# Shaping a nanobody against dephospho-CoA kinase

The starting design is a 118-residue nanobody set against the GTP-dependent dephospho-CoA kinase of Thermoprotei. All structures and binding effects here are predicted by modelling, and none is an experimental result.

Target sequence: MREPVGILIEGEDFYEVARKVSSIIREDRSWCVGDLVVKTLIDIGFVPDVAIIDGKTLREKEIDIKPIEHIYRSYGEIFKIKNPSGHINLEIIDLIKKIVEIKRKTLILVDGEEDLLSLPVIAYAPDNEYVIYGLPGRGVIVIKINSFIREKVFKILEQMIPIAYDS

Starting nanobody: QVQLQESGGGLVQPGGSLRLSCAASGSTFGIIGMGWYRQVPGKERELVATIFSGGHTNFADSARGRFTISRGNAKNTVYLQMNNLKPEDTAVYYCWSLKLDVDLTETWGQGTQVTVSS

The two are predicted to dock like this:
Amino acid sequence: MREPVGILIEGEDFYEVARKVSSIIREDRSWCVGDLVVKTLIDIGFVPDVAIIDGKTLREKEIDIKPIEHIYRSYGEIFKIKNPSGHINLEIIDLIKKIVEIKRKTLILVDGEEDLLSLPVIAYAPDNEYVIYGLPGRGVIVIKINSFIREKVFKILEQMIPIAYDS
Amino acid sequence: QVQLQESGGGLVQPGGSLRLSCAASGSTFGIIGMGWYRQVPGKERELVATIFSGGHTNFADSARGRFTISRGNAKNTVYLQMNNLKPEDTAVYYCWSLKLDVDLTETWGQGTQVTVSS
């Protein structure tokens, strides 16, 4: 009855983990959340279709974000957005819906908390697209979006945020 | 696989203060959020306050301005400071955690009673 929600890919060699991630995704549309996982995928030559980063981890590691910005500016779209509270900003939901339609590689630069943004991505991105994010201290999670995980995420968002999503 | 242990509940007079603590143990990797919900008998469990890995917090309207939430040094402990308590704050308070793992696992504590007597 239960479908697998996702796959945890573990390893101390970040580049080997990233290669495994890219081989699972292949040509399907991918949403990658997190500074380090985005950087590592790009380093091995895999540019996520949508990347969501806040830059904090990269700055802490003294890694320049400008090469990442340059890559996405070359493909077309960079958006900057604030998500400063524990609330899911309706603006980010609207942006995700817009990105679903434009079908160009996109970078979202977040001022605030990006870790939570895998949740609205799972909720609003199409079935069969991939969400990739880091699990601190363990590895990288790869989720192929389906109705089961989407429904679970909606239930979680309801419990976290008293004000429901705009319909 | 995650265990949550609450402490700090009790009986307090209106206008008083309490500090709730919750410690997470077990497989705590990947916890991105912790917080507090409460339940009055016969009603649904409701949000009180949550705090997430980036330090962002949520508060129910009834708690805003009176309660604060914080994380401990190891980030596996969450605290709820409740000030200016009112009789309507009387409830069982449950610690909650969310792992952003493959199962999006939520974990609940066993609860601690808070009673604000007039």

Residues are numbered sequentially along each chain, without an antibody numbering scheme. CDR3 lays leucines 98, 100 and 104 on a hydrophobic surface that includes target Leu119, Tyr133 and Ile156, while its Val102 reaches target Gly6 to Leu8. Ile32 in CDR1 and Phe52 in CDR2 meet target Leu116, and framework Tyr37 rests against target Gln159.

Each design is built on the best so far, the current lead, and compared with it. Only mutations that improve on the lead are carried forward.

## The CDR3 loop

The first design combines Trp96 to Phe, Leu100 to Ile and Asp103 to Asn, and is predicted to be damaging. Originally, Trp96 grazes target Gln159, Leu100 lies against target Leu119 and Tyr133, and the Asp103 backbone hydrogen-bonds to target Lys152. The mutant cannot be placed reliably, so the cause is unclear.

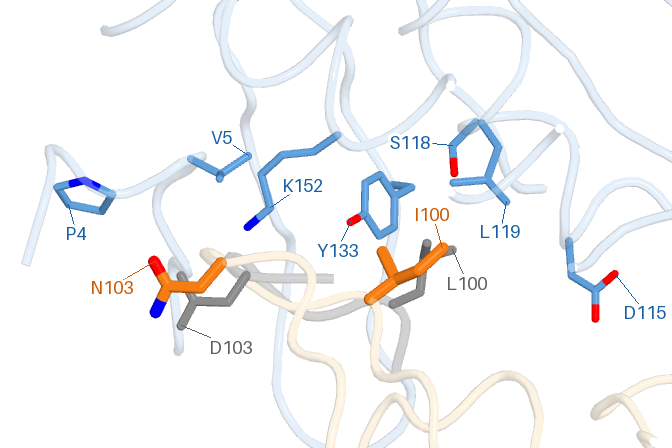
Leu100 to Ile and Asp103 to Asn near target Leu119, Tyr133 and Lys152, with old side chains gray, new ones orange and target residues blue. Here and below, any dashes link polar atoms that lie close in one sampled model; some don't hold up in repeat predictions, and the text doesn't count them.

Asp101 to Phe is predicted to be damaging too. The aspartate bonds to target Tyr133 through its backbone, and with the aromatic replacement the model finds no dependable binding arrangement to explain the loss.

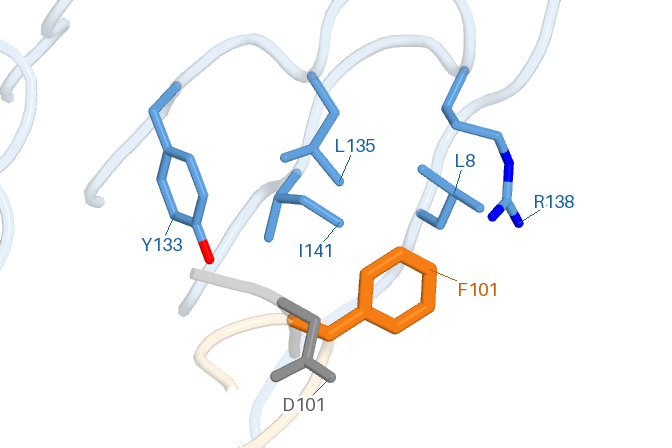
Asp101 to Phe beside target Tyr133, Leu135 and Arg138.

Pairing Leu100 to Met with Val102 to Ala is predicted to be strongly advantageous. Met100 keeps leucine's contacts with target Leu119 and Tyr133 and adds a backbone hydrogen bond to the latter. Ala102 gives up target Leu8 and Ile141 but pairs backbone to backbone with target Gly6. A smaller side chain may let the main chains approach, though the two mutations share the credit. This becomes the current lead.

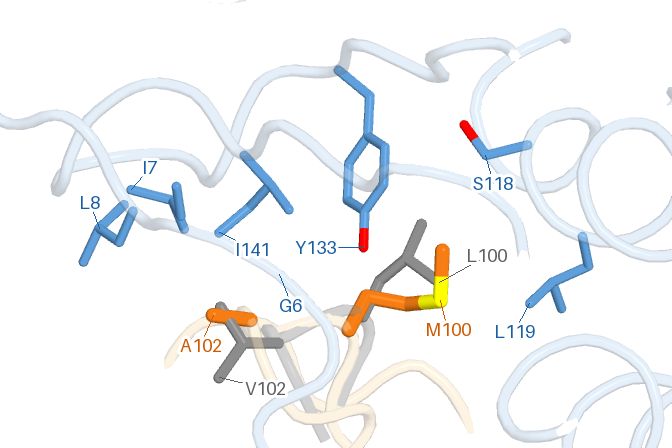
Val102 to Ala and Leu100 to Met with target Gly6, Ile7, Leu119 and Tyr133.

## CDR2 and its partners in CDR3

His56 to Gly, in CDR2, is predicted to be advantageous and joins the lead. Histidine touches target Gly86, Met160 and Pro162 and bonds to the Met160 backbone. Glycine trades these for a backbone hydrogen bond to target Ser85, while the binder's Ile32 gains target Asp115. Removing the side chain perhaps lets the loop settle more comfortably.

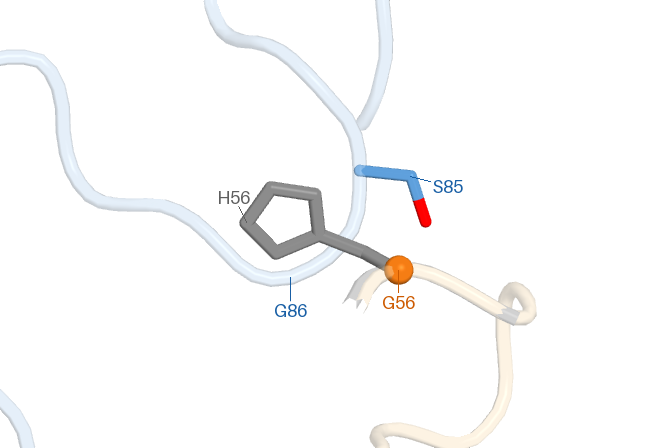
His56 to Gly near target Ser85 and Gly86, with the old binder laid onto the new pose.

Gly56 to Ser with Met100 to Asn is predicted to be severely damaging. Ser56 switches its hydrogen bond from target Ser85 to the Gly86 backbone. Asn100 holds target Tyr133 but loses Leu119. A short polar amide plausibly suits this greasy spot poorly, although the serine may contribute.

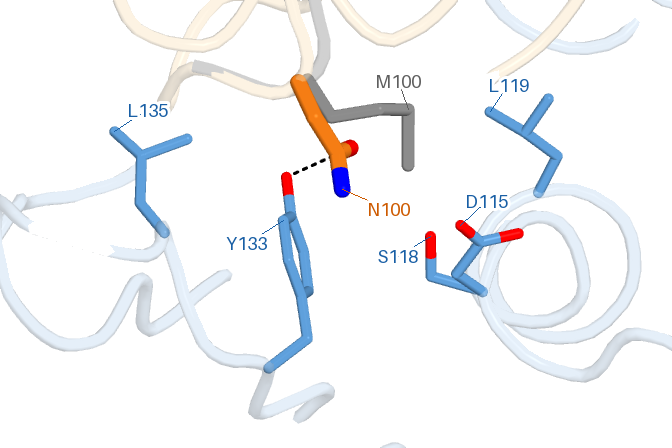
Met100 to Asn beside target Leu119 and Tyr133.

The next design, Phe52 to Leu plus Ala102 to Ser, is predicted to be damaging. Both residues keep their partners, so their own contacts offer no explanation. Elsewhere, the binder's Tyr37 and Asn58 lose hydrogen bonds to the backbones of target Gln159 and Gly86, respectively.

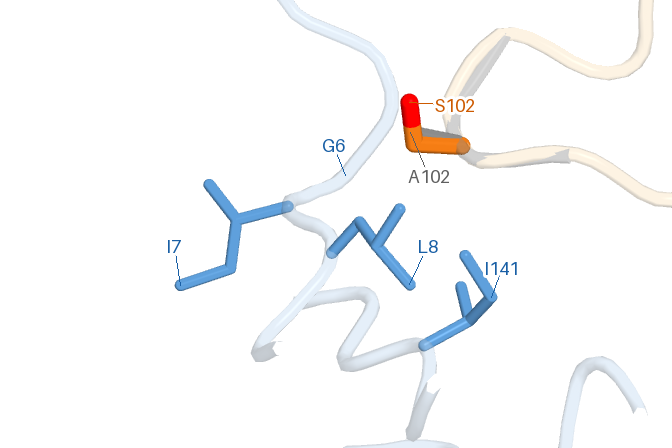
Ala102 to Ser next to target Gly6 and Ile7.

Combining Phe52 to Glu with Leu98 to Asn is predicted to be severely damaging. Glu52 keeps the ring's neighbours, target Gly86, Leu116 and Met160, and bonds to the Gly86 backbone. Asn98 still meets target Ile156. Putting a charge and an amide against hydrophobic side chains probably costs more in shed water than it returns.

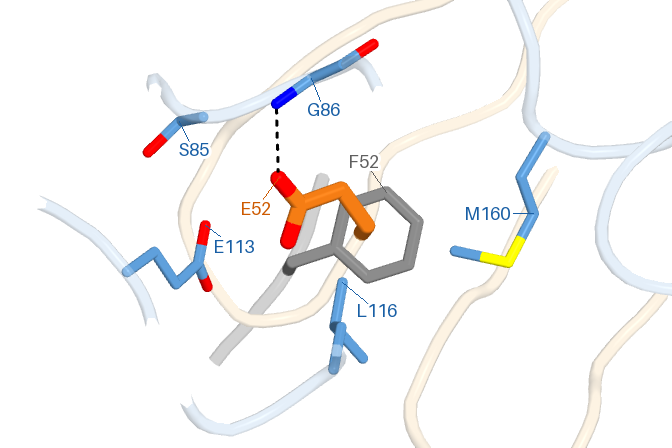
Phe52 to Glu among target Gly86, Glu113, Leu116 and Met160.

At the same positions, Phe52 to Thr with Leu98 to Phe is predicted to be advantageous. Thr52 exchanges the ring's contacts for a hydrogen bond to the target Gly86 backbone. Phe98 extends beyond target Ile156 to Leu119 and Met160, so better coverage of these helical residues may offset the smaller residue at 52. Both mutations enter the lead.

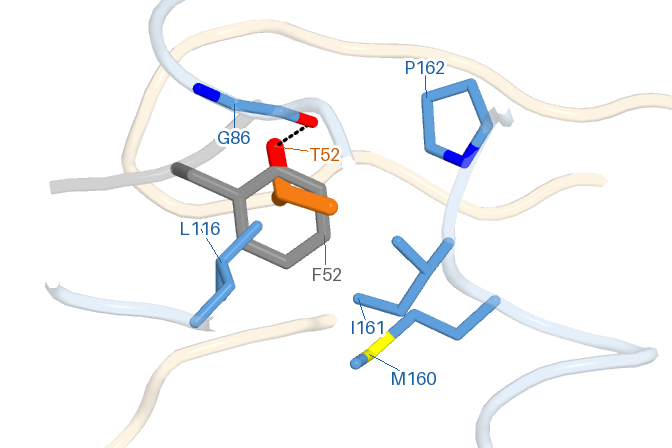
Phe52 to Thr near target Gly86, Leu116 and Met160.

## Around target Met160 and Lys152

In CDR1, Gly33 to Tyr is predicted to be damaging. Glycine only brushes target Met160, whereas tyrosine leans on both Leu116 and Met160. However, the binder's Ile32 loses target Met160, and its Leu47 and Thr50 lose target Gln159. In this lead, the ring seems to displace existing contacts.

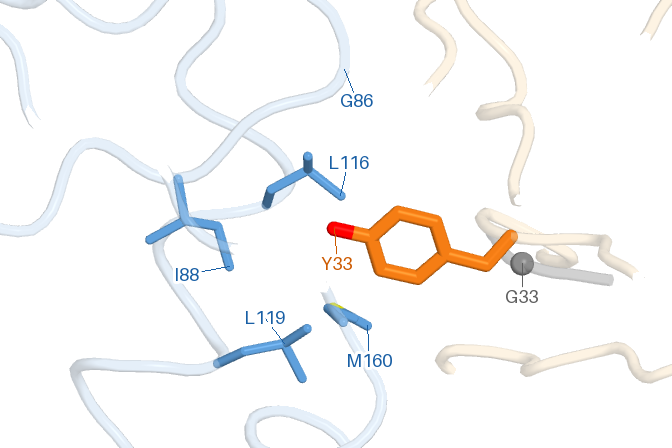
Gly33 to Tyr with target Leu116 and Met160.

Leu104 to Met is predicted to be tolerated, leaving the lead unchanged. Leucine touches target Val5, Ile143 and Lys152, with a backbone bond to the last, while methionine reaches target Leu119 and Ile149 instead. One set of hydrophobic contacts apparently substitutes for another.

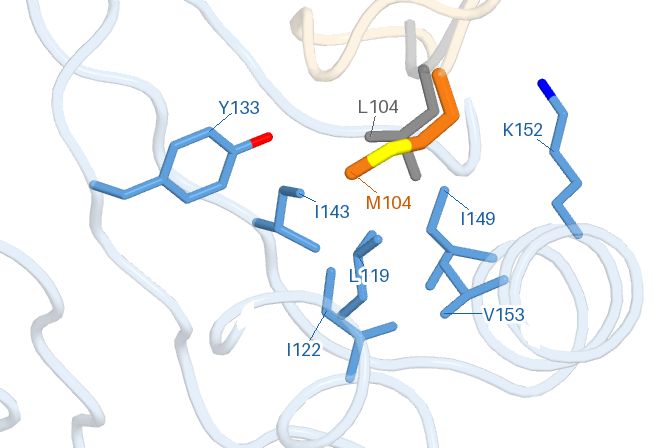
Leu104 to Met among target Leu119, Ile143, Ile149 and Lys152.

Together, Ile32 to Leu and Ala102 to Leu are predicted to be damaging. Leu32 retains target Leu116 but loses Met160. Leu102 reaches target Leu8 yet forfeits the backbone pairing with Gly6. Valine also lacked that bond, suggesting that bulk here holds the chains apart.

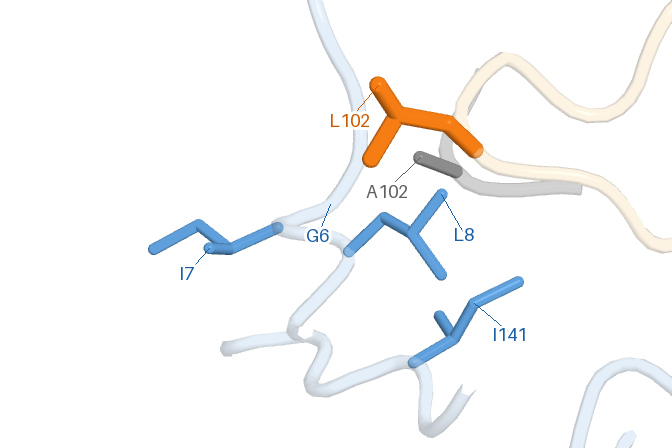
Ala102 to Leu against target Gly6, Ile7 and Leu8.

A design with Thr50 to Gln and Asp103 to Trp is predicted to be damaging. Threonine, in CDR2, bonds to the backbones of target Gln159 and Met160, but glutamine keeps only the Met160 bond. Trp103 preserves the backbone bond to target Lys152 and adds contact with Pro4. That gain may not cover other losses, including the binder's Tyr37 bond to target Gln159.

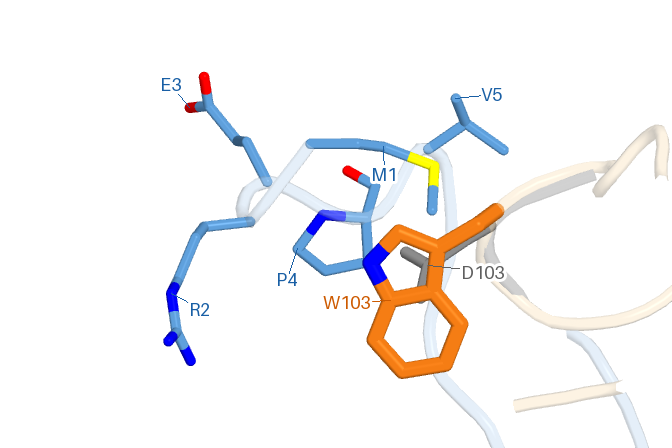
Asp103 to Trp beside target Glu3, Pro4 and Val5.

## The CDR1 edge and the hydrophobic centre

Phe29 to Ser, Ile32 to Val and Thr50 to Asn are jointly predicted to be advantageous. Phe29, by now only skimming target Leu135 and Pro136, gives way to a hydroxyl that bonds to the Pro136 backbone. Val32 keeps target Leu116 but drops Met160. Asn50, like glutamine, retains only the backbone bond to target Met160, while the binder's Thr52 gains target Leu116. Replacing an underused ring with a hydrogen bond may help, but no mutation is isolated. All three are carried forward.

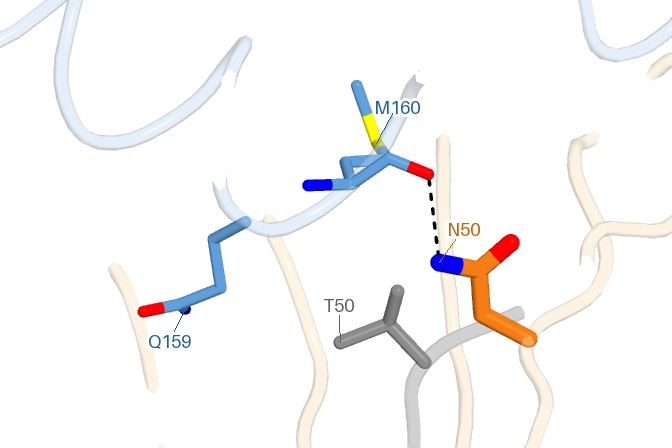
Thr50 to Asn with target Gln159 and Met160.

Phe98 to Ile alongside Glu106 to Thr is predicted to be damaging. Ile98 keeps target Ile156 but swaps Leu119 for Met160 and Ile161. Thr106 stays against target Ile156 and adds Met160, but lacks glutamate's hydrogen bond to Gln159. Either loss could matter.

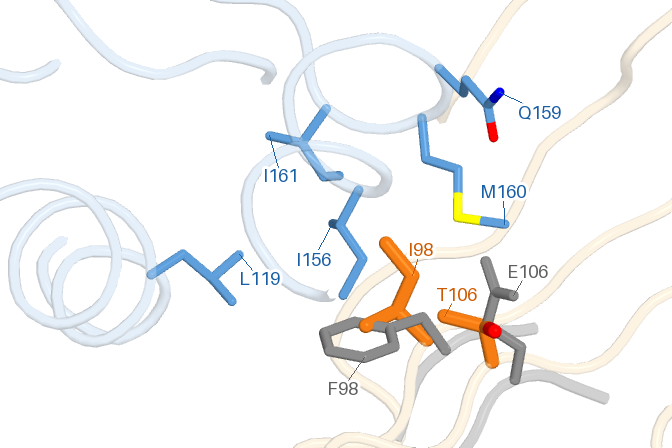
Phe98 to Ile and Glu106 to Thr near target Leu119, Ile156 and Gln159.

The combination of Gly33 to Tyr, Phe98 to Leu and Asp103 to Glu is predicted to be tolerated, so the lead stands. Leu98 preserves the contacts with target Leu119 and Ile156, and Glu103 keeps the backbone bond to target Lys152 while adding Pro4. Tyr33 now bonds to the target Met160 backbone, hinting that its effect depends on the surrounding residues.

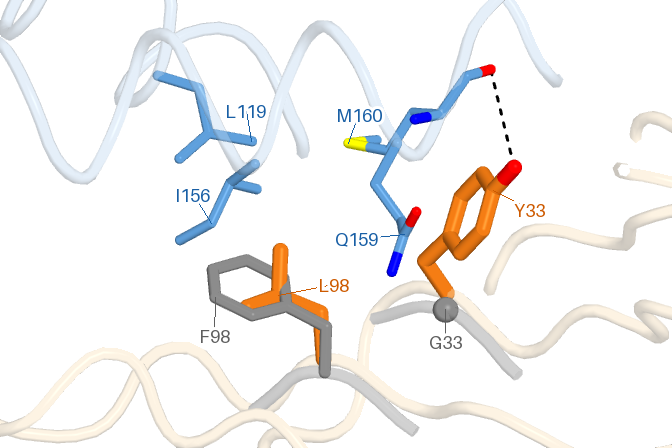
Phe98 to Leu and Gly33 to Tyr with target Leu119, Ile156 and Met160.

Met100 to Leu plus Asp103 to Asn is likewise predicted to be tolerated and is not kept. Leu100 still covers target Leu119 and Tyr133, and the backbone bond to Tyr133 passes to the binder's Asp101. Asn103 maintains the backbone bond to target Lys152. Methionine thus looks replaceable, which indirectly points to Ala102 in their earlier joint gain.

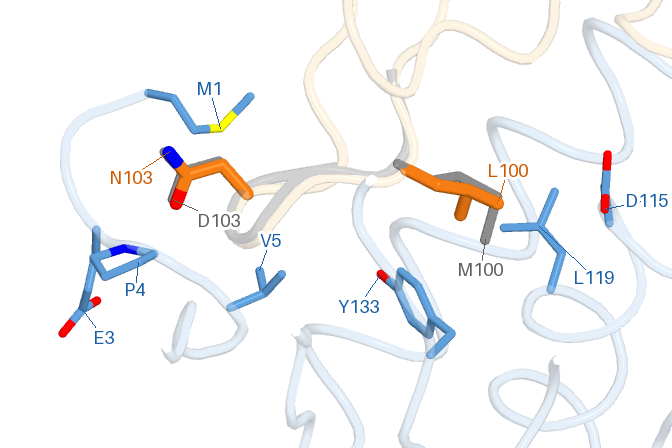
Met100 to Leu and Asp103 to Asn near target Pro4, Leu119 and Tyr133.

Ser29 to Ile with Phe98 to Ile is predicted to be damaging. Ile29 touches target Pro136 but has no hydroxyl to bond to its backbone. Ile98 again misses target Leu119. Both designs carrying Ile98 fall behind, which casts suspicion on this shorter-reaching side chain, though it never appears alone.

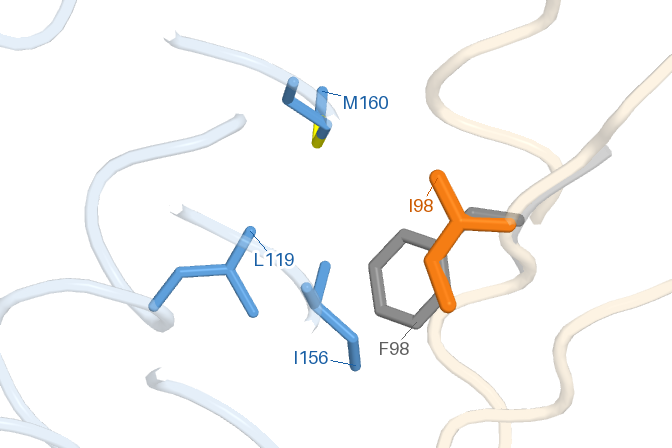
Phe98 to Ile among target Leu119, Ile156 and Met160.

## What the target asks of a binder

The best design differs from the start by Ser29, Val32, Asn50, Thr52, Gly56, Phe98, Met100 and Ala102. Its interface is modelled with confidence, and its predicted binding is far better.

Final nanobody: QVQLQESGGGLVQPGGSLRLSCAASGSTSGIVGMGWYRQVPGKERELVANITSGGGTNFADSARGRFTISRGNAKNTVYLQMNNLKPEDTAVYYCWSFKMDADLTETWGQGTQVTVSS

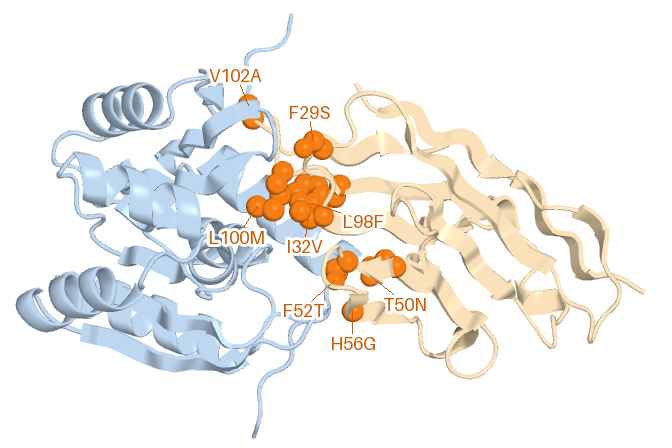
The final complex, with the target pale blue, the binder pale orange and side chains that differ from the start as orange spheres.

The predictions favor a hydrophobic CDR3 that covers target Leu119, Tyr133 and Ile156: Phe or possibly Leu at binder position 98, and Met or Leu at 100 and 104. They favor Ala at 102, where the backbone pairs with target Gly6. Position 103 holds target Lys152 through its backbone and accepts Asp, Glu or Asn in suitable company.

Around this centre, they favor small residues: Ser29 for the target Pro136 backbone, Val32 for target Leu116, Asn50 for the target Met160 backbone, and Thr52 and Gly56 by the target's Ser85–Gly86 loop. Binder Tyr37 and Glu106 supply hydrogen bonds to target Gln159.

The predictions argue against Phe at 101 and against Tyr at 33 on its own. With less certainty, because these mutations come in groups, they also disfavor Asn at 98 or 100, Ile at 98, Glu at 52 and bulk at 102.